Interviewer: Which surface of the target does this antibody Fv cover?

Designer: The target is the bacterial sulfur carrier protein ThiS. The heavy chain lies across a largely hydrophobic patch of strands and loops, and the light chain meets the charged helices beside it. All structures and outcomes here are computed, with each mutant judged by its predicted interface rather than by experiment.

Interviewer: The target sequence is: MNILLNGQPTTLPETATVLTAVEHLHGSSLAQEDTRRGIAIARNQTVIPRSTWQDTPLAEGDTLEVITAVQGG

The starting Fv is: VH: QVQLQESGPGLVKPSETLSLTCTVSGGSIGGRYLIWTWIRQSPGKGLEWIGHILGTVLYAYNPSLKSRLTISIDTSKTQFSLKLSSVTAADTAIYYCVRWQLGEASSIWGQGTMVTVSS VL: DIQMTQSPSSLSASVGDRVTITCQASQDISGFLNWYQQKPGKAPKLLIYDADKLETGVPSRFSGSGSGTDFTFTISSLQPEDIATYFCQHDPPGDLAFGGGTKVEIK

Predicted starting complex, target first:
Amino acid sequence: MNILLNGQPTTLPETATVLTAVEHLHGSSLAQEDTRRGIAIARNQTVIPRSTWQDTPLAEGDTLEVITAVQGG
Amino acid sequence: QVQLQESGPGLVKPSETLSLTCTVSGGSIGGRYLIWTWIRQSPGKGLEWIGHILGTVLYAYNPSLKSRLTISIDTSKTQFSLKLSSVTAADTAIYYCVRWQLGEASSIWGQGTMVTVSS
Amino acid sequence: DIQMTQSPSSLSASVGDRVTITCQASQDISGFLNWYQQKPGKAPKLLIYDADKLETGVPSRFSGSGSGTDFTFTISSLQPEDIATYFCQHDPPGDLAFGGGTKVEIK
Repeated sequence: MNILLNGQPTTLPETATVLTAVEHLHGSSLAQEDTRRGIAIARNQTVIPRSTWQDTPLAEGDTLEVITAVQGG
Repeated sequence: QVQLQESGPGLVKPSETLSLTCTVSGGSIGGRYLIWTWIRQSPGKGLEWIGHILGTVLYAYNPSLKSRLTISIDTSKTQFSLKLSSVTAADTAIYYCVRWQLGEASSIWGQGTMVTVSS
Repeated sequence: DIQMTQSPSSLSASVGDRVTITCQASQDISGFLNWYQQKPGKAPKLLIYDADKLETGVPSRFSGSGSGTDFTFTISSLQPEDIATYFCQHDPPGDLAFGGGTKVEIK
């Protein structure tokens, strides 16, 4: 399937979830609990709760915005 | 110091629209990591999340309220607002505006404003 | 949506007693759980964040523990100023979920 991920056209498996897309952007697994802290994700301008990322399927043409806060700025 | 203050009518008739404004002072409202939130507490009940705006453009809503709910932000006035349509007695509550910041645990709460839905 | 089940709904204890409050999440939320104190007529105040971390300026008699679905909040020695309602809360971003609250009174 094809989505926009932070404004970039991105191709993901048809079984992809919100977690799939975030890991694609970060280039690594986000299975570690503390690695998800300070990250927010919106699908089609609606924020997706952090606890539901792996269970939230994506659809063709979805727009994902991923925001990562830098610790201690 | 950032401070939040709710304002709006304290009495709303059934079937009308509840409208509240949160005025933010002592800081900007437009930060991309800021989460501007509405929460209510009905008398004798716990706290219920209504919805919020992250970074002025990304929205989250309580599914039970979503069909009646509009949340908006006005960066030029340093305000964000709540509208809840078709109110009933079940919407009688103290309404709080709250700021969280992404990646931080602490929050800033307004004082709360009581809204009563009654004929 | 995540639901938080908090117990007990109220309790009464003597000054100096250990008080324990529990919160259960409907699914695994890791350690993304906070504890708040609310006194009558006031907005809630954060006491514990990330399950077990004490907020700045909060007395050390308050503590929290847990991960996953089961969380505990403890007041090691109840003081008169601790009369309040206590809430657990699932951490943002996304939806927020609160426990039903525990009213703590002095007998």

Numbering is sequential along each chain. H: and L: mark the antibody's heavy and light chains, and target residues have no prefix.

Take H:L58P with H:Y59T. H:L58 rests against A42, Q45, E65 and I67, while H:Y59 pairs its backbone with Q45 and V47. Is this mutant predicted to bind more strongly than the parent sequence?

Designer: No, far more weakly, and it has no reliable pose. Proline restricts the backbone and may disturb that pairing, though either mutation could be responsible.

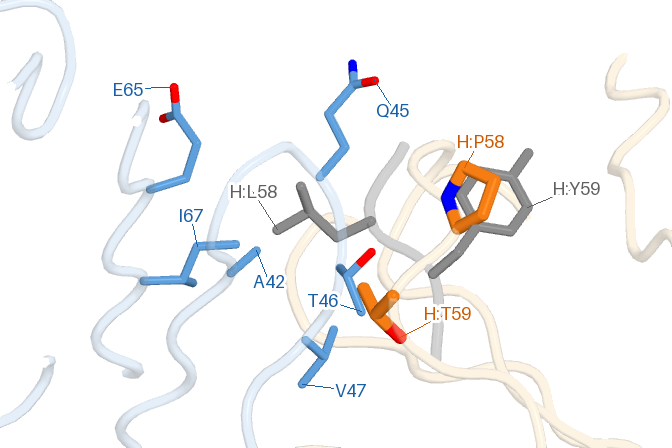
H:L58P and H:Y59T laid onto the parent's pose near A42, Q45, V47 and I67, with old side chains gray, new ones orange and target residues blue. Here and below, any dashes link polar atoms that lie close in one sampled model; a bond that most other predictions lack is treated as absent in the text.

Interviewer: H:Y33 lies against I67, T68 and A69 and hydrogen-bonds to the T68 backbone. Following H:Y33I, how does binding compare?

Designer: It is predicted to be better, so this becomes the parent sequence. Isoleucine keeps only the A69 contact, so the contacts don't explain the gain.

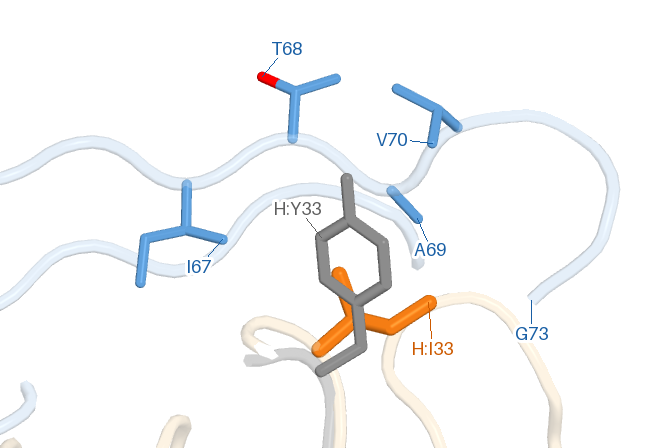
H:Y33I near I67, T68 and A69.

Interviewer: Evaluate H:R32K, H:I33Y, H:E104L and L:P92D together. H:R32 grazes I67, H:I33 meets A69, H:E104 brushes R37, and L:P92 sits against R50.

Designer: This mutant is expected to outperform the parent sequence, and all four mutations carry forward. The restored tyrosine regains its contacts, H:K32 settles against I67, and H:L104 still just brushes R37. L:D92 meets P49 and R50, and both it and L:D91 hydrogen-bond to R50. Despite some lost packing on V47, the firmer hold around R50 may help, but no mutation is isolated.

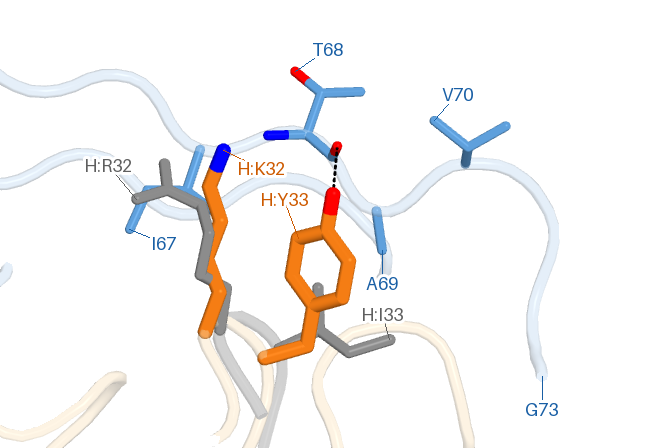
H:I33Y and H:R32K near I67, T68 and A69.

Interviewer: H:L54 now only skims A40 and V47, and L:F32 lies against R36, R37 and R50. Will the target be bound less tightly after H:L54N and L:F32N?

Designer: Yes, far less tightly in the prediction, with no dependable pose. Both swap a hydrophobic side chain for a small polar one, which may cost packing or loop support.

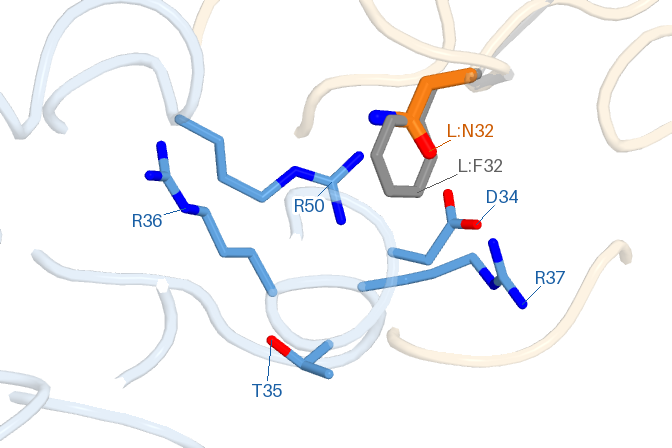
L:F32N near R36, R37 and R50.

Interviewer: Consider H:L58I, L:S30T, L:D92I and L:D95I. H:L58 contacts A42, Q45 and I67, L:S30 has no stable partner, L:D92 holds P49 and R50, and L:D95 meets P49. Is this a stronger binder?

Designer: No, it is predicted to be much weaker. H:I58 keeps only A42, L:I92 lets go, L:I95 grazes P49, and L:T30 grazes E33 and S51. The H:Y59 backbone pairing disappears, perhaps because isoleucine, branching near the backbone, fits poorly next door. New light-chain contacts with E33 and R50 evidently don't compensate.

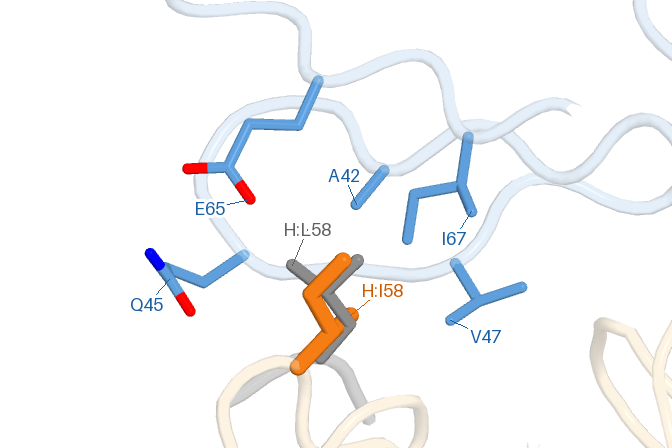
H:L58I near A42, Q45, V47 and I67.

Interviewer: Following L:F32L alone, which removes the ring lying against R36, R37 and R50, how does binding compare?

Designer: It is predicted to be comparable, so the parent sequence stays. Leucine keeps R50, which L:P93 now also touches. The ring appears dispensable.

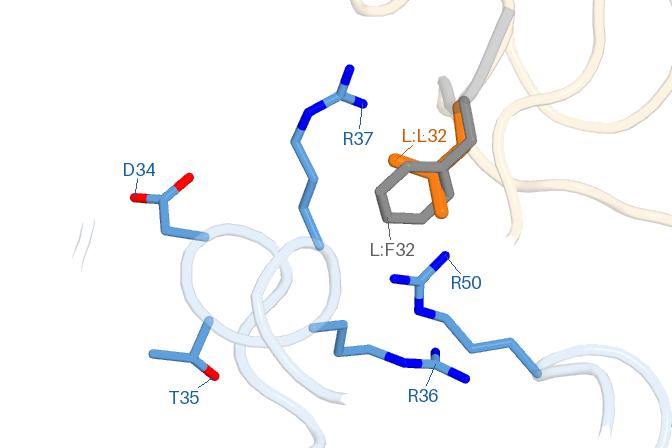
L:F32L near R36, R37 and R50.

Interviewer: Evaluate H:L58A with H:A105P. The leucine covers A42, Q45 and I67, and H:A105 lightly touches R37.

Designer: In the prediction, it probably matches the parent sequence, which stays. H:A58 skims A42, Q45 and V47, H:P105 still grazes R37, and H:L54 gains packing on V47. Bulk at H:58 seems optional, at least in this combination.

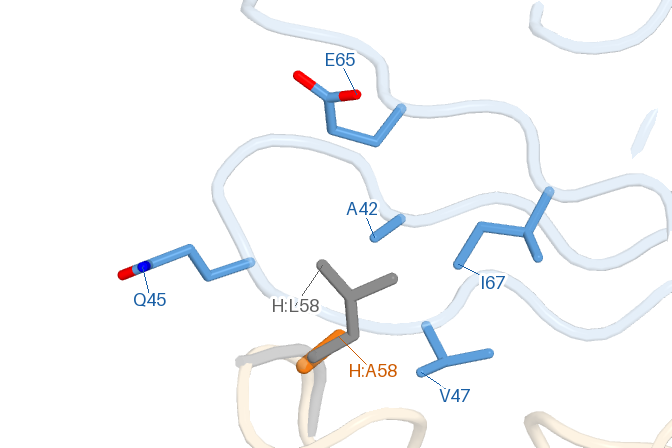
H:L58A near A42, Q45, V47 and I67.

Interviewer: Take H:Y33R, H:Y59L, H:L102W and L:P93V. H:Y33 covers I67 through A69, H:Y59 pairs with Q45 and V47, H:L102 nestles among G38, I39, A40, I67 and A69, and L:P93 meets A40. Will the target be bound less tightly?

Designer: Yes, predicted binding falls sharply, and the pose is uncertain. Tryptophan may overfill the leucine's site, and arginine brings charge to a hydrophobic patch, but their effects can't be separated from the others.

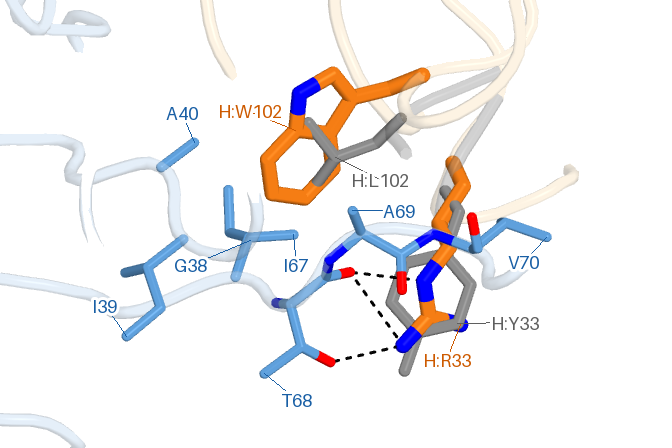
H:L102W and H:Y33R near G38, I39, A40, I67 and A69.

Interviewer: H:L58P replaces the leucine on A42, Q45 and I67, and L:L96D replaces one with no lasting target contact. Is this mutant stronger?

Designer: No, it is predicted to be far weaker. H:P58 retains only A42, and L:D96 makes no stable contact either. Since alanine is tolerated at H:58, backbone restriction seems likelier than lost bulk, although the aspartate could also unsettle its own loop.

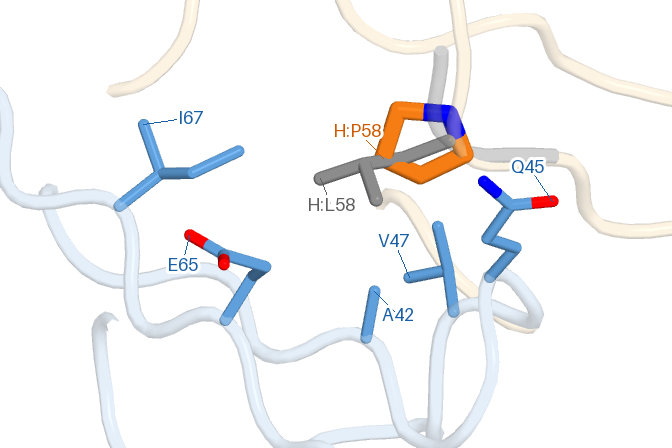
H:L58P near A42, Q45, V47 and I67.

Interviewer: H:K32 touches I67, H:Y33 covers I67 through A69, H:L54 skims A40 and V47, and L:P93 meets A40. Following H:K32D, H:Y33R, H:L54T and L:P93T, how does binding compare?

Designer: It is predicted to be much worse, with no trustworthy pose. Making so many residues over the hydrophobic patch more polar plausibly costs burial, though no single cause stands out.

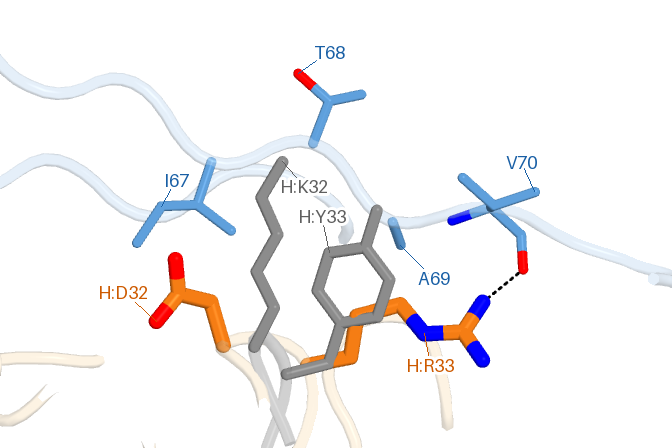
H:Y33R and H:K32D near I67, T68 and A69.

Interviewer: Evaluate L:D92Q with L:G94N. L:D92 contacts P49 and bonds to the R50 backbone, while L:G94 brushes V47, I48 and P49.

Designer: It is expected to underperform the parent sequence by a wide margin. L:N94 meets V47 and P49 and bonds to the V47 backbone, but L:Q92 merely rests on R50. The L:D91 bond to R50 goes, as do L:P93 on A40 and H:Y33 packing on T68. The loop may shift, gaining a hydrogen bond at its neighbours' expense.

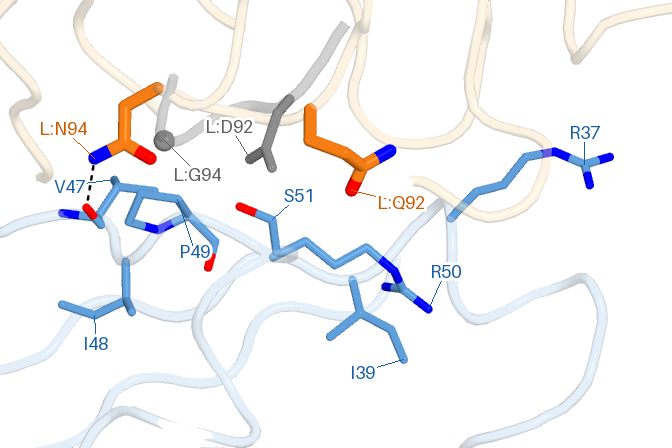
L:D92Q and L:G94N near V47, P49 and R50.

Interviewer: Will the target be bound less tightly after L:F32Q, again replacing the ring against R36, R37 and R50?

Designer: No, about equally tightly by prediction, so the parent sequence stands. Glutamine hydrogen-bonds to R50 and L:P93 gains contact there, perhaps offsetting a lost salt bridge between L:D91 and R37. Polarity is acceptable here, which casts some suspicion on H:L54N in the earlier asparagine pair.

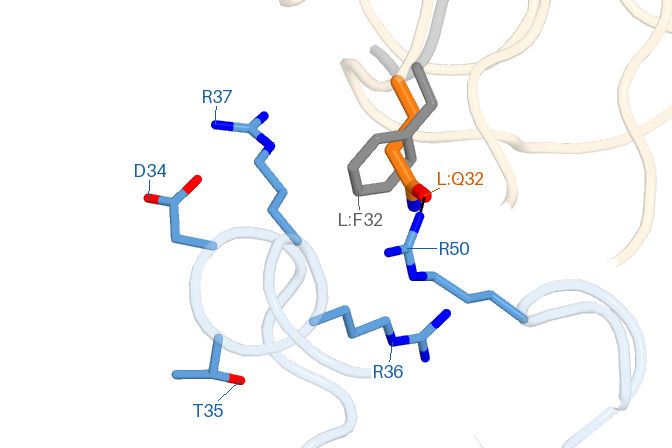
L:F32Q near R36, R37 and R50.

Interviewer: Consider H:Y33E, L:F32V, L:D92N and L:G94A. The tyrosine covers I67 through A69, the phenylalanine meets the arginines, the aspartate holds P49 and R50, and the glycine brushes V47 through P49. Is this mutant stronger?

Designer: No, far weaker in the prediction. H:E33 and L:N92 lose stable contact, L:V32 grazes R37, and L:A94 rests on P49. L:D91 loses its R50 bond and H:L102 loses I39. Loosening both chains at once probably explains the drop.

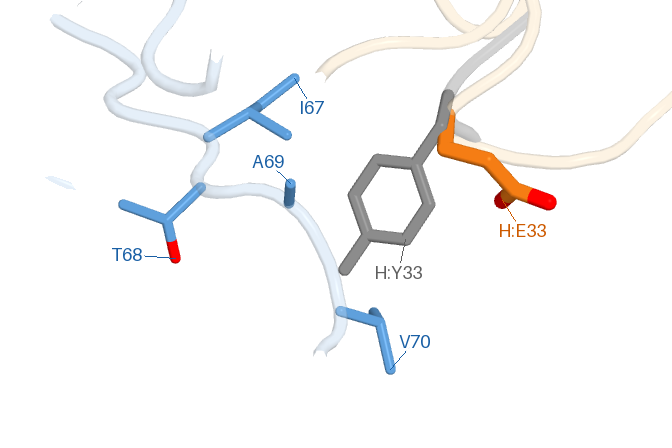
H:Y33E near I67, T68 and A69.

Interviewer: L:S30 has no stable partner, and L:F32 lies against R36, R37 and R50. Following L:S30A with L:F32L, how does binding compare?

Designer: It is predicted to be similar, and neither is kept. L:A30 meets E33 and L:I2 meets S51, while L:L32 only skims R37 and R50. This edge seems forgiving.

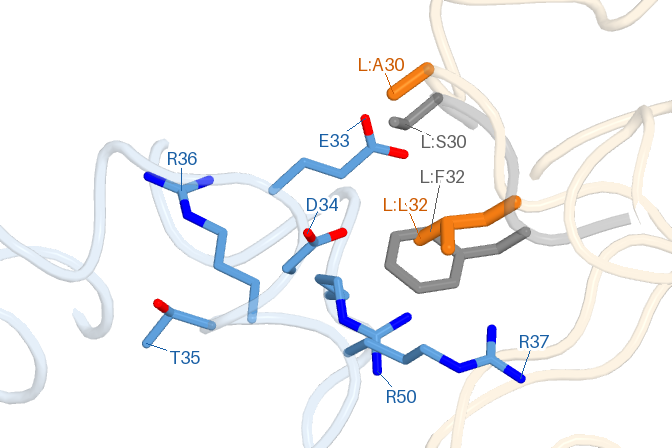
L:F32L and L:S30A near E33, R36, R37 and R50.

Interviewer: Evaluate L:P93Y, where the proline sits on A40.

Designer: Its predicted binding roughly matches the parent sequence, which stays. Tyrosine reaches G38, I39 and R50, and L:D92 gains bonds to the R50 and S51 backbone. However, H:L102 loses I39 and the L:D91 salt bridge to R37 goes, so gains and losses may cancel.

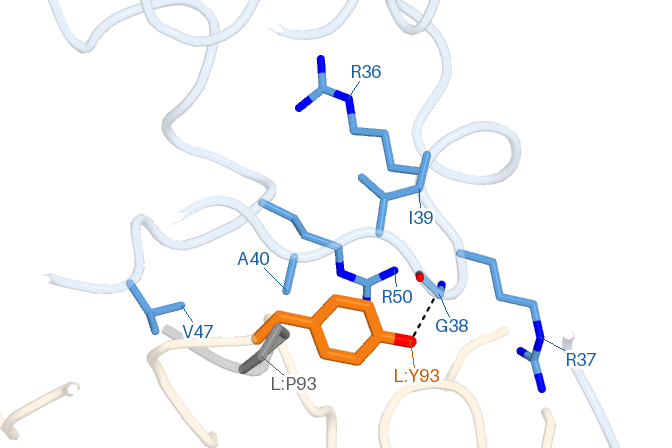
L:P93Y near G38, I39, A40 and R50.

Interviewer: H:L58 contacts A42, Q45 and I67, and H:G103 lightly touches R37, G38 and A69. Will the target be bound less tightly after H:L58F and H:G103R?

Designer: No, it is predicted to be bound more tightly, and both carry forward. H:F58 keeps the leucine's partners and adds E65. H:R103 forms a salt bridge with D34, bonds to its backbone, and lies along G38, A69, V70 and Q71. L:S30 and L:G31 gain bonds to R36 and E33, though L:D91 loses its bridge to R37. Arginine plausibly suits this site because its long stem covers surface while its tip reaches an acid, but neither mutation is tested alone.

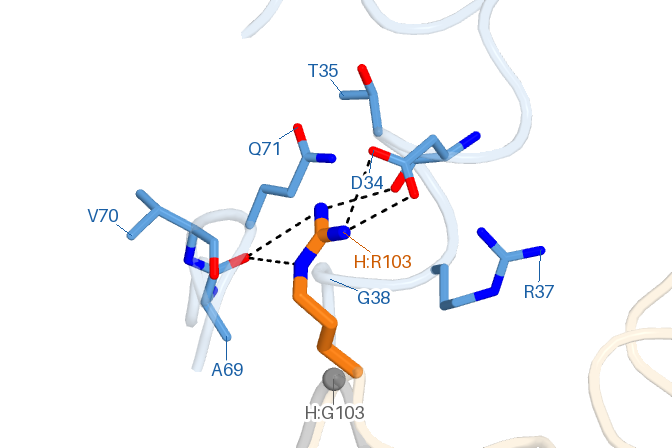
H:G103R near D34, G38, A69, V70 and Q71.

Interviewer: Which design is best overall?

Designer: That one, with a confidently modelled interface and predicted binding far better than the start. It carries H:R32K, H:L58F, H:G103R, H:E104L and L:P92D.

Its sequence is: VH: QVQLQESGPGLVKPSETLSLTCTVSGGSIGGKYLIWTWIRQSPGKGLEWIGHILGTVFYAYNPSLKSRLTISIDTSKTQFSLKLSSVTAADTAIYYCVRWQLRLASSIWGQGTMVTVSS VL: DIQMTQSPSSLSASVGDRVTITCQASQDISGFLNWYQQKPGKAPKLLIYDADKLETGVPSRFSGSGSGTDFTFTISSLQPEDIATYFCQHDDPGDLAFGGGTKVEIK

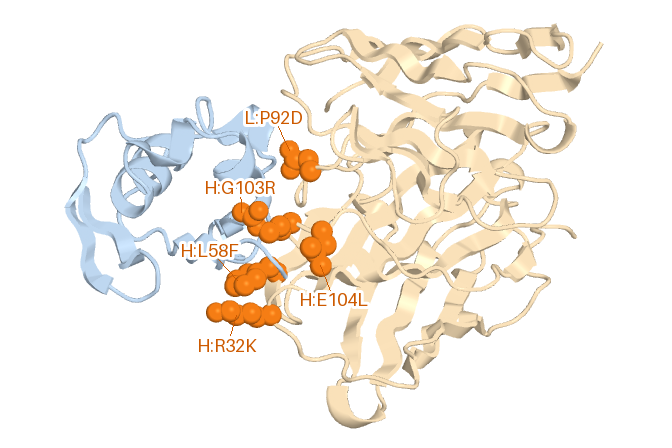
The whole final complex, target pale blue and binder pale orange, with side chains that differ from the start as orange spheres.

Interviewer: What does this target want from a binder?

Designer: The predictions favor hydrophobic cover over the strands: leucine at H:102 against G38 through A40, tyrosine or isoleucine at H:33 by A69, leucine at H:54 by V47, and phenylalanine at H:58, where smaller residues can also serve. They favor intact backbone pairing of H:Y59 with Q45 and V47. Around the rim, they favor arginine at H:103 for D34, and aspartates at L:50 for R37 and at L:91 and L:92 for R50. L:32 accepts leucine or glutamine, and L:93 accepts tyrosine.

They argue against charge at H:33, polar residues at H:54, proline or isoleucine at H:58, and replacing L:D92 or L:G94. Those warnings all come from combined mutations, so each is tentative.